The target is a DUF6292 domain-containing protein from Amycolatopsis.

Target sequence: MTTSTPAPTESGLDLMTRLNAYLEDVAAALGIRMDDCTADLTGPVTARLRLNWRLPGFPERDVDLMWHEEHGWSAAVATQSADDHHVVVAYLGGRTVASQPRLVARFAETLRTGDHQDCWPGAPTLRTAGGPSALAKELSTWA

Starting binder sequence: PPGEPIDIVLEMEAPSGFVNRQPQTFKRPADAIEALELAIEVAEKLGFRSRLKELLARVRARYLQ

This is the structural model for those sequences.
Amino acid sequence: MTTSTPAPTESGLDLMTRLNAYLEDVAAALGIRMDDCTADLTGPVTARLRLNWRLPGFPERDVDLMWHEEHGWSAAVATQSADDHHVVVAYLGGRTVASQPRLVARFAETLRTGDHQDCWPGAPTLRTAGGPSALAKELSTWA
Amino acid sequence: PPGEPIDIVLEMEAPSGFVNRQPQTFKRPADAIEALELAIEVAEKLGFRSRLKELLARVRARYLQ
């Protein structure tokens, strides 16, 4: 997995460890390798998981599951530029940014089969960004 | 470059009335244009309403001629 971090701190190293552990379980549930995942801790904490299939409506576009510390999981189609940009097509929603890996996998399967709804919620605000200790604790609650 | 970042909001409205807003920042005009073109494709295929074509025209006019 590729990770971008600011200068390391004790709370930042703990957050990275817990995020990696969480993402490993999600990747396993999705049937993808950690080599297909990236994380960025230099601003709002985010991650990107490249899927090995494409949405039925977007056969020419790579698809990523995106994770954001405020919004949780989403699915997005990617541009082809060197600095991949994304257009989100769906949000998982829920009450936590640390959704169970099985729930994330079901969300992805719904998108893969084309069963997505036309009224996905907008980007939910499930927590305020920052507070790496609080985020690390939340990332531990899915187990 | 000393070029200023390009801040746009990809805004589209689902048929249910939910508004999806995706703020994005680009270093290069070409990347902003590609993202806008993709967002227009997304809105059309998902049945979302948007004013992204107007925004694309403004970005092109400002940065490409």

All structures and outcomes here are computed predictions, not measurements, and real binding may differ.

## Step 1: F26A+L38E

Q: F26, on the binder's second strand, rests against target H85. L38, on the binder's helix, sits among target R61, V77, T79 and V87. What does F26A+L38E do?

A: The modelled interaction gets much weaker, and the starting design stays. No reliable bound arrangement emerges, so the new contacts are unknown. Glutamate probably buries a charge beside two valines, while alanine removes the ring that met target H85.

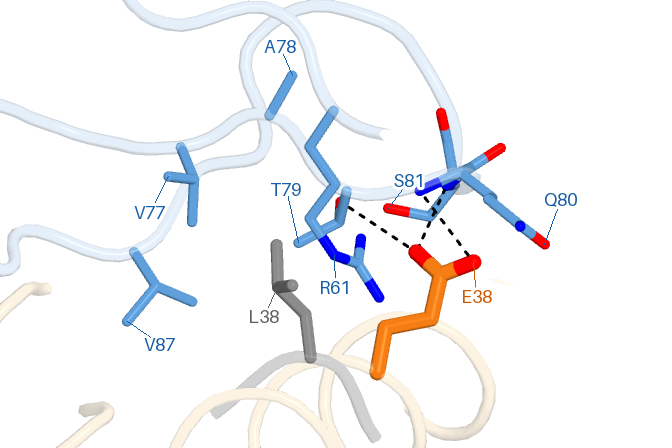
L38E, with the old side chain in gray, the new one in orange, and target residues including R61, V77, T79 and V87 in blue. The close-ups each come from a single predicted structure, whose polar contacts are dashed; the text counts only contacts that most of the models share.

## Step 2: Q22I+L38F

Q: Binder Q22, on the second strand, lies against target V87 and V88 and hydrogen-bonds to the V88 backbone. How does Q22I+L38F fare, with a ring replacing the leucine beside target V77?

A: It makes the modelled interaction much weaker and is dropped. The binder cannot be placed with confidence. Phenylalanine may crowd the leucine's site, and isoleucine's side chain cannot hydrogen-bond.

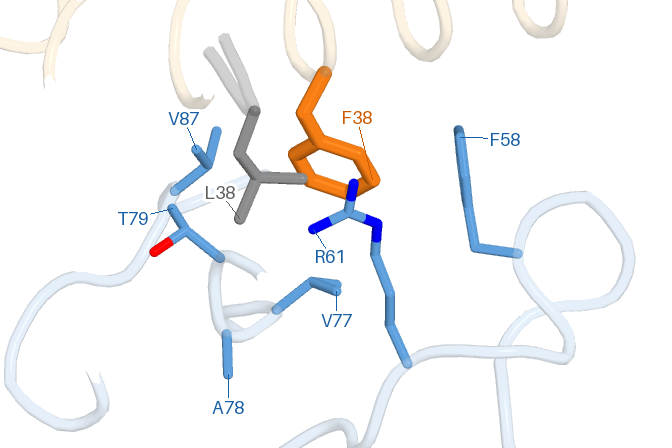
L38F among target F58, R61, V77 and V87.

## Step 3: A39L+E41R

Q: On the binder's helix, A39 touches target V87, while E41 touches target F58 and forms a salt bridge with target R61. What follows from A39L+E41R?

A: A much weaker modelled interaction follows, with no dependable complex to inspect. Leucine may not fit in alanine's space, and arginine would face another positive charge. Neither is kept.

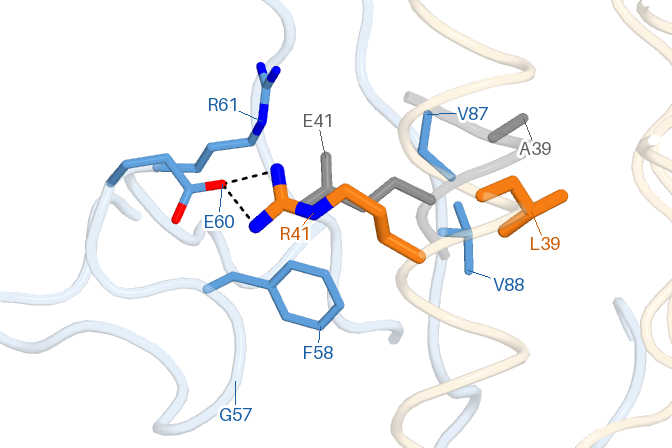
A39L+E41R near target F58, R61 and V87.

## Step 4: Q22Y+A35N

Q: Binder A35, in the helix, just grazes target T79 and V87, and binder Q22 bonds to the backbone of target V88. What is the effect of Q22Y+A35N?

A: The modelled interaction weakens sharply, and the pair is discarded. The binder's placement is uncertain, but both side chains grow and might hold it away from the target's strand.

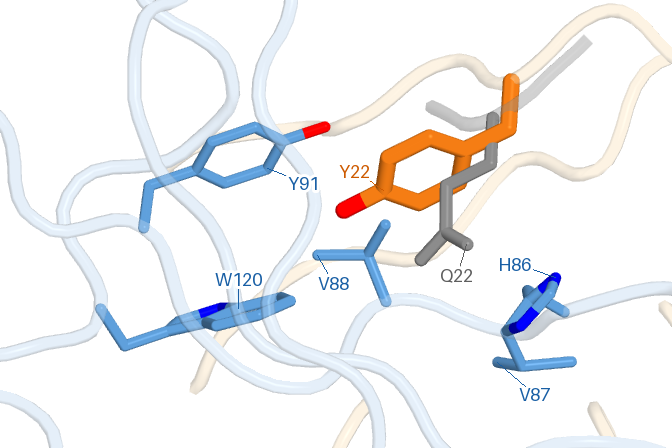
Q22Y near target H86, V87, V88 and Y91.

## Step 5: N20I+Q22F

Q: Binder N20 brushes target V88 and Y91, along the strand from Q22 and its bond to target V88. What happens when N20I+Q22F makes both hydrophobic?

A: The modelled interaction becomes far weaker, so the starting design remains the best so far. No trustworthy contacts can be read; lost polar groups or the ring's bulk could be responsible.

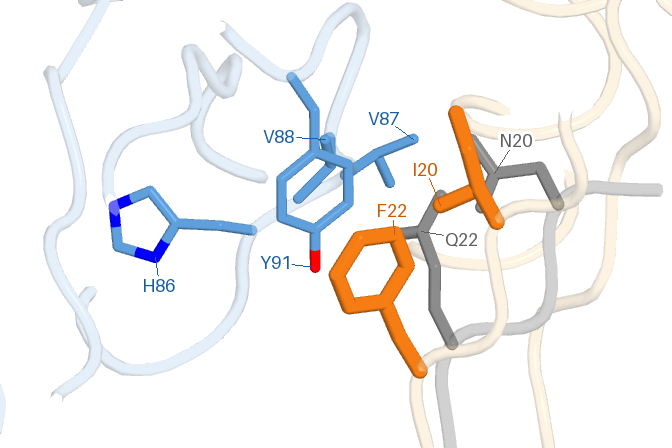
N20I+Q22F beside target H86, V87, V88 and Y91.

## Step 6: F18R+K27R

Q: F18, on the binder's second strand, only skims target G122, and the binder's loop residue K27 has no lasting partner. What does F18R+K27R change?

A: The modelled interaction gets stronger, and this becomes the best design so far. R18 lies against target P121, while R27 still has no stable contact. Arginine's long, flexible chain may reach that target loop more easily, though the two mutations are not tested separately.

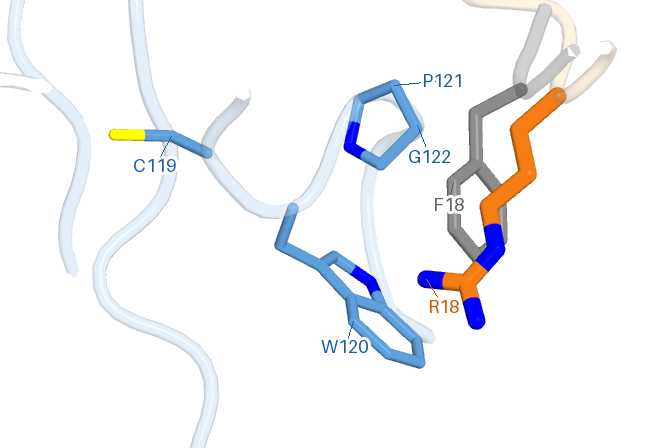
F18R beside target W120, P121 and G122.

## Step 7: V19T+E34R

Q: The binder's strand residue V19 grazes target G122. Its helix residue E34 rests on target T79 and Q80 and hydrogen-bonds to Q80 and S81. How does V19T+E34R compare?

A: The modelled interaction is weaker, and neither mutation stays. T19 brushes target P121 and G122, and R34 only skims target T79. The lost hydrogen bonds are the likely cost, since arginine's side chain cannot accept them as glutamate's does.

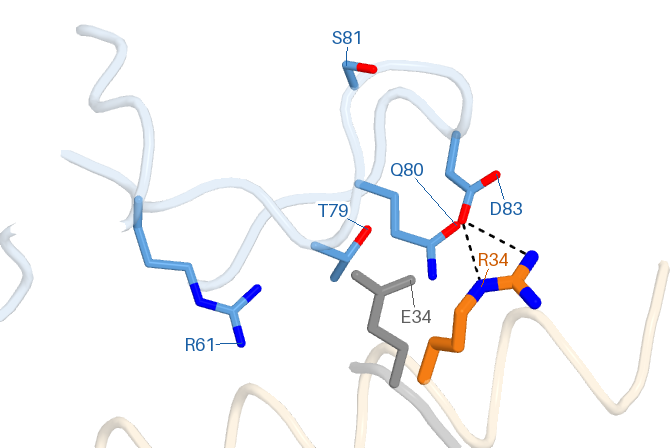
E34R near target R61, T79, Q80 and S81.

## Step 8: V42I+K45R

Q: In the binder's helix, V42 nestles among target F58, V87 and V89. Binder K45 touches target F58 and bonds to the G57 backbone. What comes of the conservative pair V42I+K45R?

A: The modelled interaction gets much weaker, and the pair is rejected. Yet the old contacts persist, I42 also reaches target V77, and R45 adds a salt bridge with target E60. The contacts do not explain this result.

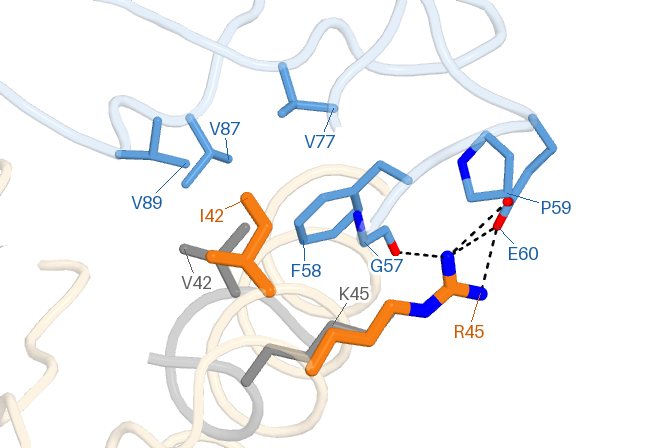
V42I+K45R with target G57, F58, E60, V77, V87 and V89.

## Step 9: T25N+L38F

Q: The binder's strand residue T25 lightly touches target H85, and binder L38 still sits among target R61, V77, T79 and V87. What does T25N+L38F do?

A: It greatly weakens the modelled interaction, leaves no convincing complex and is dropped. Sharing L38F with step 2 suggests that the ring fits poorly, although both steps include another mutation.

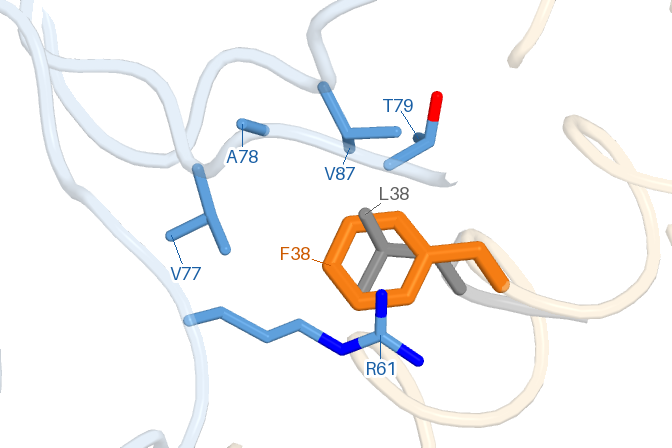
L38F beside target R61, V77, T79 and V87.

## Step 10: R18W+L38E

Q: Binder R18 leans on target P121, and binder L38 covers target V77 and V87. Where does R18W+L38E lead?

A: It leads to a far weaker modelled interaction and is set aside. The binder has no reliable placement. As in step 1, a buried glutamate is a plausible cause, so little can be learned about tryptophan.

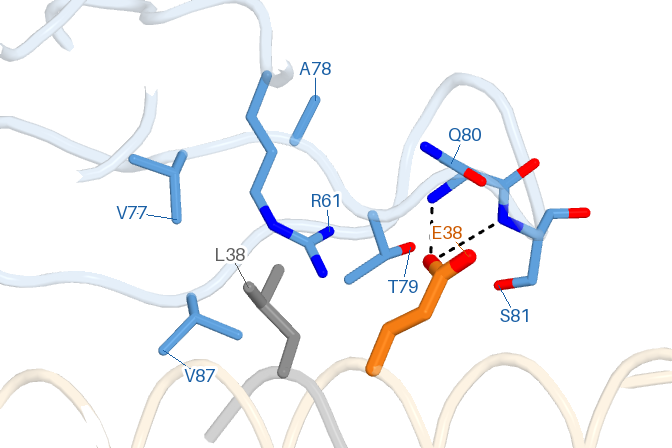
L38E among target R61, V77, T79 and V87.

## Step 11: D31L+A39P

Q: In the binder's helix, D31 now hydrogen-bonds to target S81 and touches target H85, while A39 meets target V87. How does D31L+A39P turn out?

A: The modelled interaction is much weaker, with no credible bound arrangement, and the pair is discarded. Proline lacks the backbone NH that a helix needs and may distort it; leucine also gives up aspartate's hydrogen bonding.

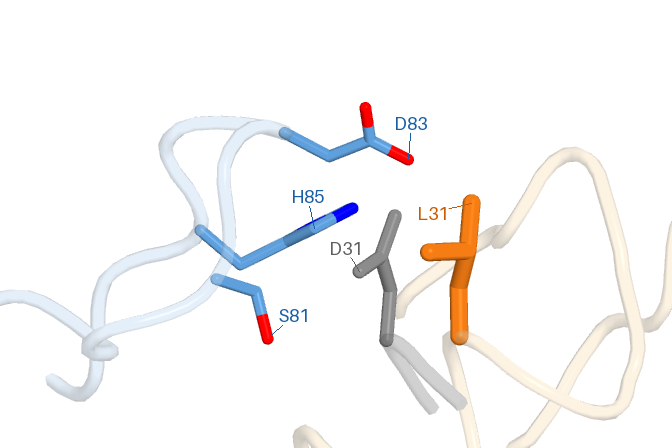
D31L near target S81, D83 and H85.

## Step 12: Q22L+E34S

Q: Binder Q22 and E34 both hydrogen-bond to the target's backbone, the former at V88 and the latter at Q80 and S81. What results from Q22L+E34S?

A: The modelled interaction weakens greatly, so the step 6 design stays. L22 only grazes target H86, V87, V88 and Y91, and S34 hardly reaches target T79. Binder L38 gains contact with target A78, but losing two polar anchors probably outweighs that.

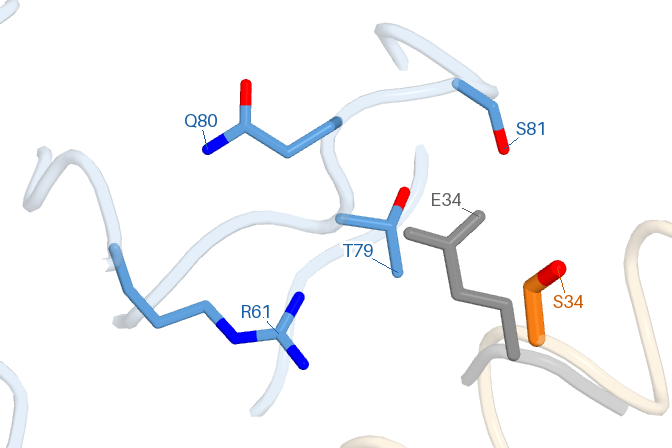
E34S beside target R61, T79, Q80 and S81.

## Step 13: Q24M+F48L

Q: The binder's strand residue Q24 bonds to the backbone of target H86, and its loop residue F48 makes no consistent contact. What is the effect of Q24M+F48L?

A: The modelled interaction strengthens, and both mutations are carried forward. M24 rests on target H85 and L48 on target W120. Binder R18 and N20 gain hydrogen bonds to target P121 and Y91 respectively, though binder E41 loses its salt bridge and Q22 its packing against target V88. The new nonpolar contacts may more than repay these losses and Q24's bond, but neither mutation can be credited alone.

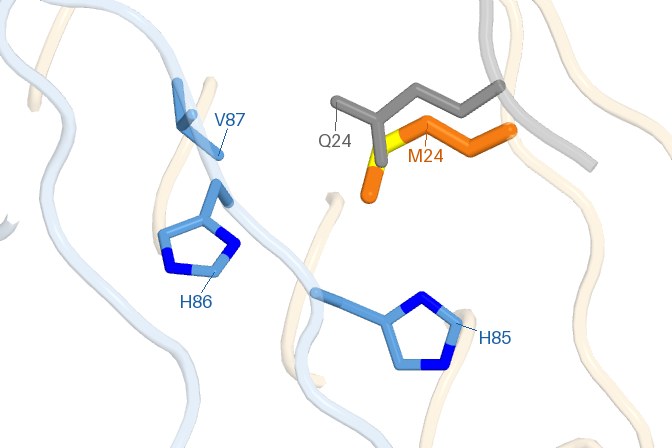
Q24M alongside target H85, H86 and V87.

## Step 14: D31A+E34A

Q: Binder D31 now just brushes target S81. Binder E34 forms a salt bridge with target R61, touches T79 and Q80, and bonds to the Q80 backbone. What does D31A+E34A do?

A: It gives a weaker modelled interaction and is not kept. A31 touches target D83, A34 only skims target T79, and contacts shift along the binder's second strand. As in steps 7 and 12, losing glutamate's polar bonds is the likely reason.

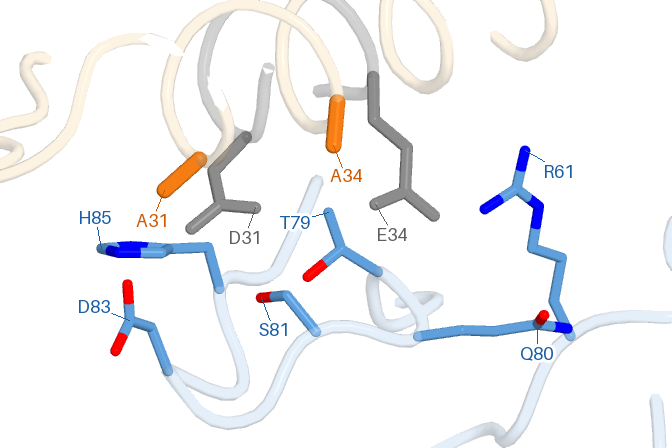
D31A+E34A near target R61, T79, Q80, S81 and D83.

## Step 15: S16D+F26L

Q: The binder's loop residue S16 has no regular partner, and binder F26 lies against target H85. How does S16D+F26L fare?

A: A stronger modelled interaction makes this the best design so far. D16 finds no lasting contact, and L26 keeps the one with target H85, so a ring seems unnecessary there. Binder R18 moves from target P121 to W120, while binder N20 trades its bond to target Y91 for packing against P121 and G122. These shifts do not clearly explain the gain.

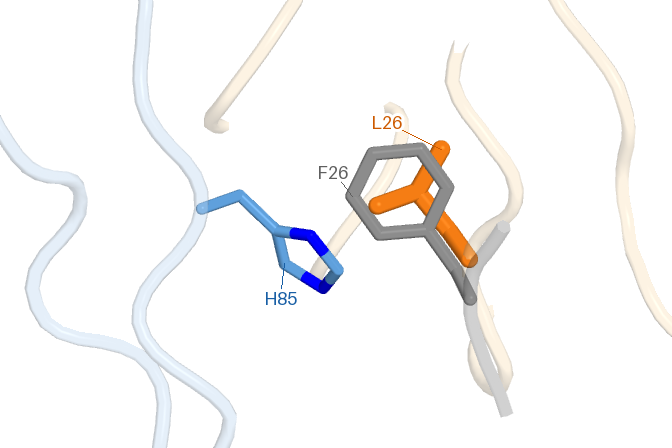
F26L next to target H85.

## Step 16: R18E+L48F

Q: Binder R18 touches target W120, and binder L48 touches target W120 and P121. What happens with R18E+L48F?

A: The modelled interaction gets far weaker, and the pair is dropped. E18 merely brushes target P121 and G122, F48 has no stable contact, and binder A14 also loses target W120. Loosening the hold on that loop probably explains the result, whichever mutation drives it.

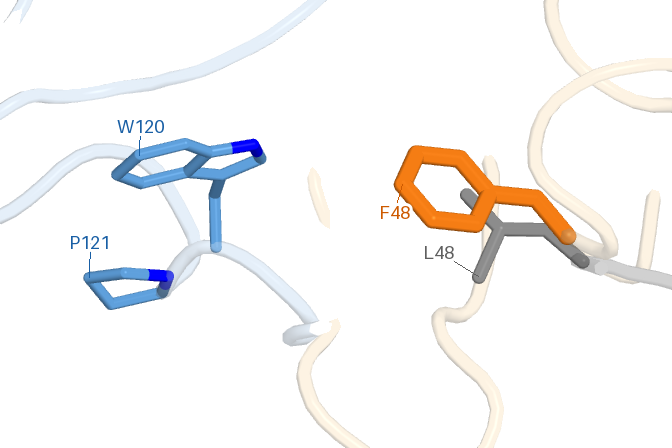
L48F near target W120 and P121.

## Step 17: L10M+L46F

Q: L10, on the binder's first strand, meets target V87, and L46, on its helix, meets target V89 and P121. What follows from L10M+L46F?

A: The modelled interaction is much weaker, so both leucines stay. M10 hardly reaches target V87, and F46 keeps target V89 but exchanges P121 for F58. Binder A14, N20 and L48 all lose target W120, suggesting that added bulk may push the binder off that loop.

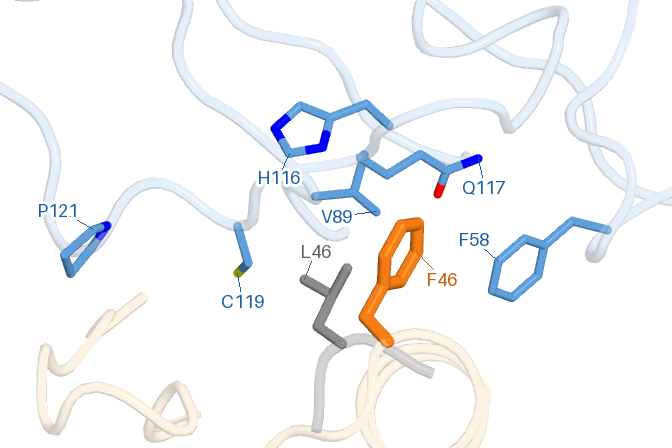
L46F among target F58, V89 and P121.

## Step 18: R18Q+R27K

Q: Binder R18 rests on target W120, and binder R27 now forms a salt bridge with target D83. How does R18Q+R27K compare?

A: The modelled interaction weakens, and both arginines are retained. Q18 touches target G122 and bonds to its backbone, while K27 preserves the salt bridge. Binder L38, K45 and L46 lose some packing. Position 18 seems the likelier cause, because lysine keeps the charge pairing.

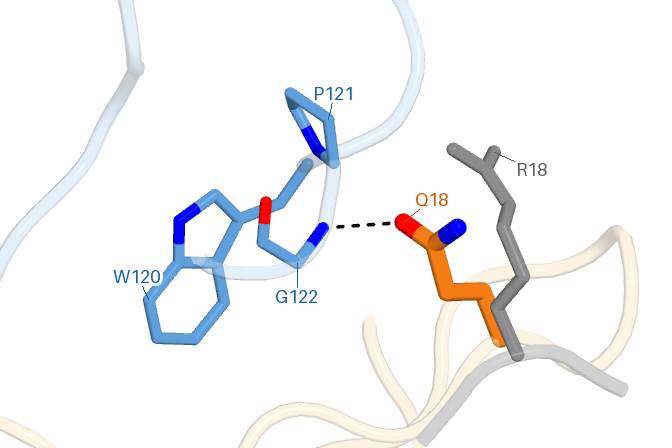
R18Q beside target W120, P121 and G122.

## Step 19: Q22M+L46I

Q: Binder Q22 bonds to the backbone of target H86 and V88, and binder L46 touches target V89 and P121. What does Q22M+L46I change?

A: The modelled interaction stays about the same, and the best design so far is kept. M22 lies against target V87 and V88, I46 retains only target P121, and binder L10 loses target V87. Methionine's packing may make up for the missing hydrogen bonds.

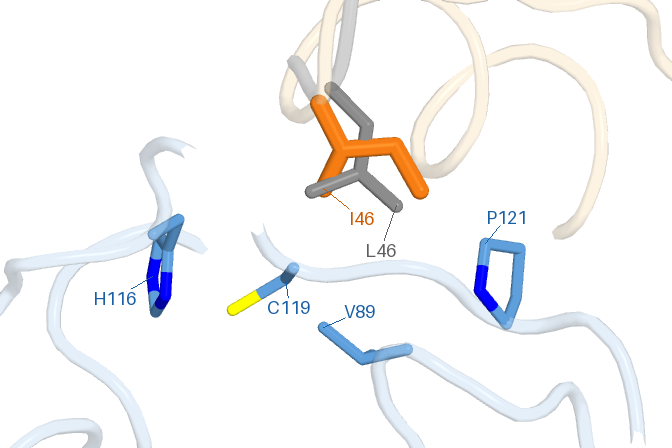
L46I near target V89 and P121.

## What this target wants

The best design overall comes from step 15. It carries S16D+F18R+Q24M+F26L+K27R+F48L, and its modelled interaction is much stronger than the starting design's, with a confidently predicted interface.

Final binder sequence: PPGEPIDIVLEMEAPDGRVNRQPMTLRRPADAIEALELAIEVAEKLGLRSRLKELLARVRARYLQ

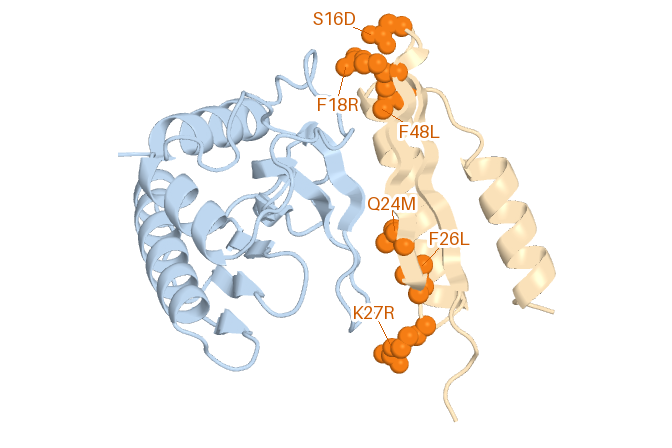
The final complex, with the target in pale blue, the binder in pale orange and side chains that differ from the start as orange spheres.

The predictions favor modest nonpolar side chains over target F58, V77, V87 and V89, supplied by binder L10, L38, A39, V42 and L46, with E41 and K45 flanking target F58. They also favor glutamate at binder position 34, where it pairs with target R61 and bonds to the backbone of target Q80 and S81.

Around this core, the preferred binder covers target H85 with nonpolar M24 and L26, offers target D83 a positive charge at position 27, and holds the target's W120 to G122 loop with A14, R18, N20 and L48. Binder position 22 appears to accept a long, unbranched side chain, either glutamine or methionine.

Because every mutation comes paired with another, these single-residue lessons are inferences. The predictions argue against a charge or ring at binder position 38, extra bulk at 35, 39, 42 or 46, rings at 22, proline within the helix, a reversed charge at 41, and replacing R18 or E34.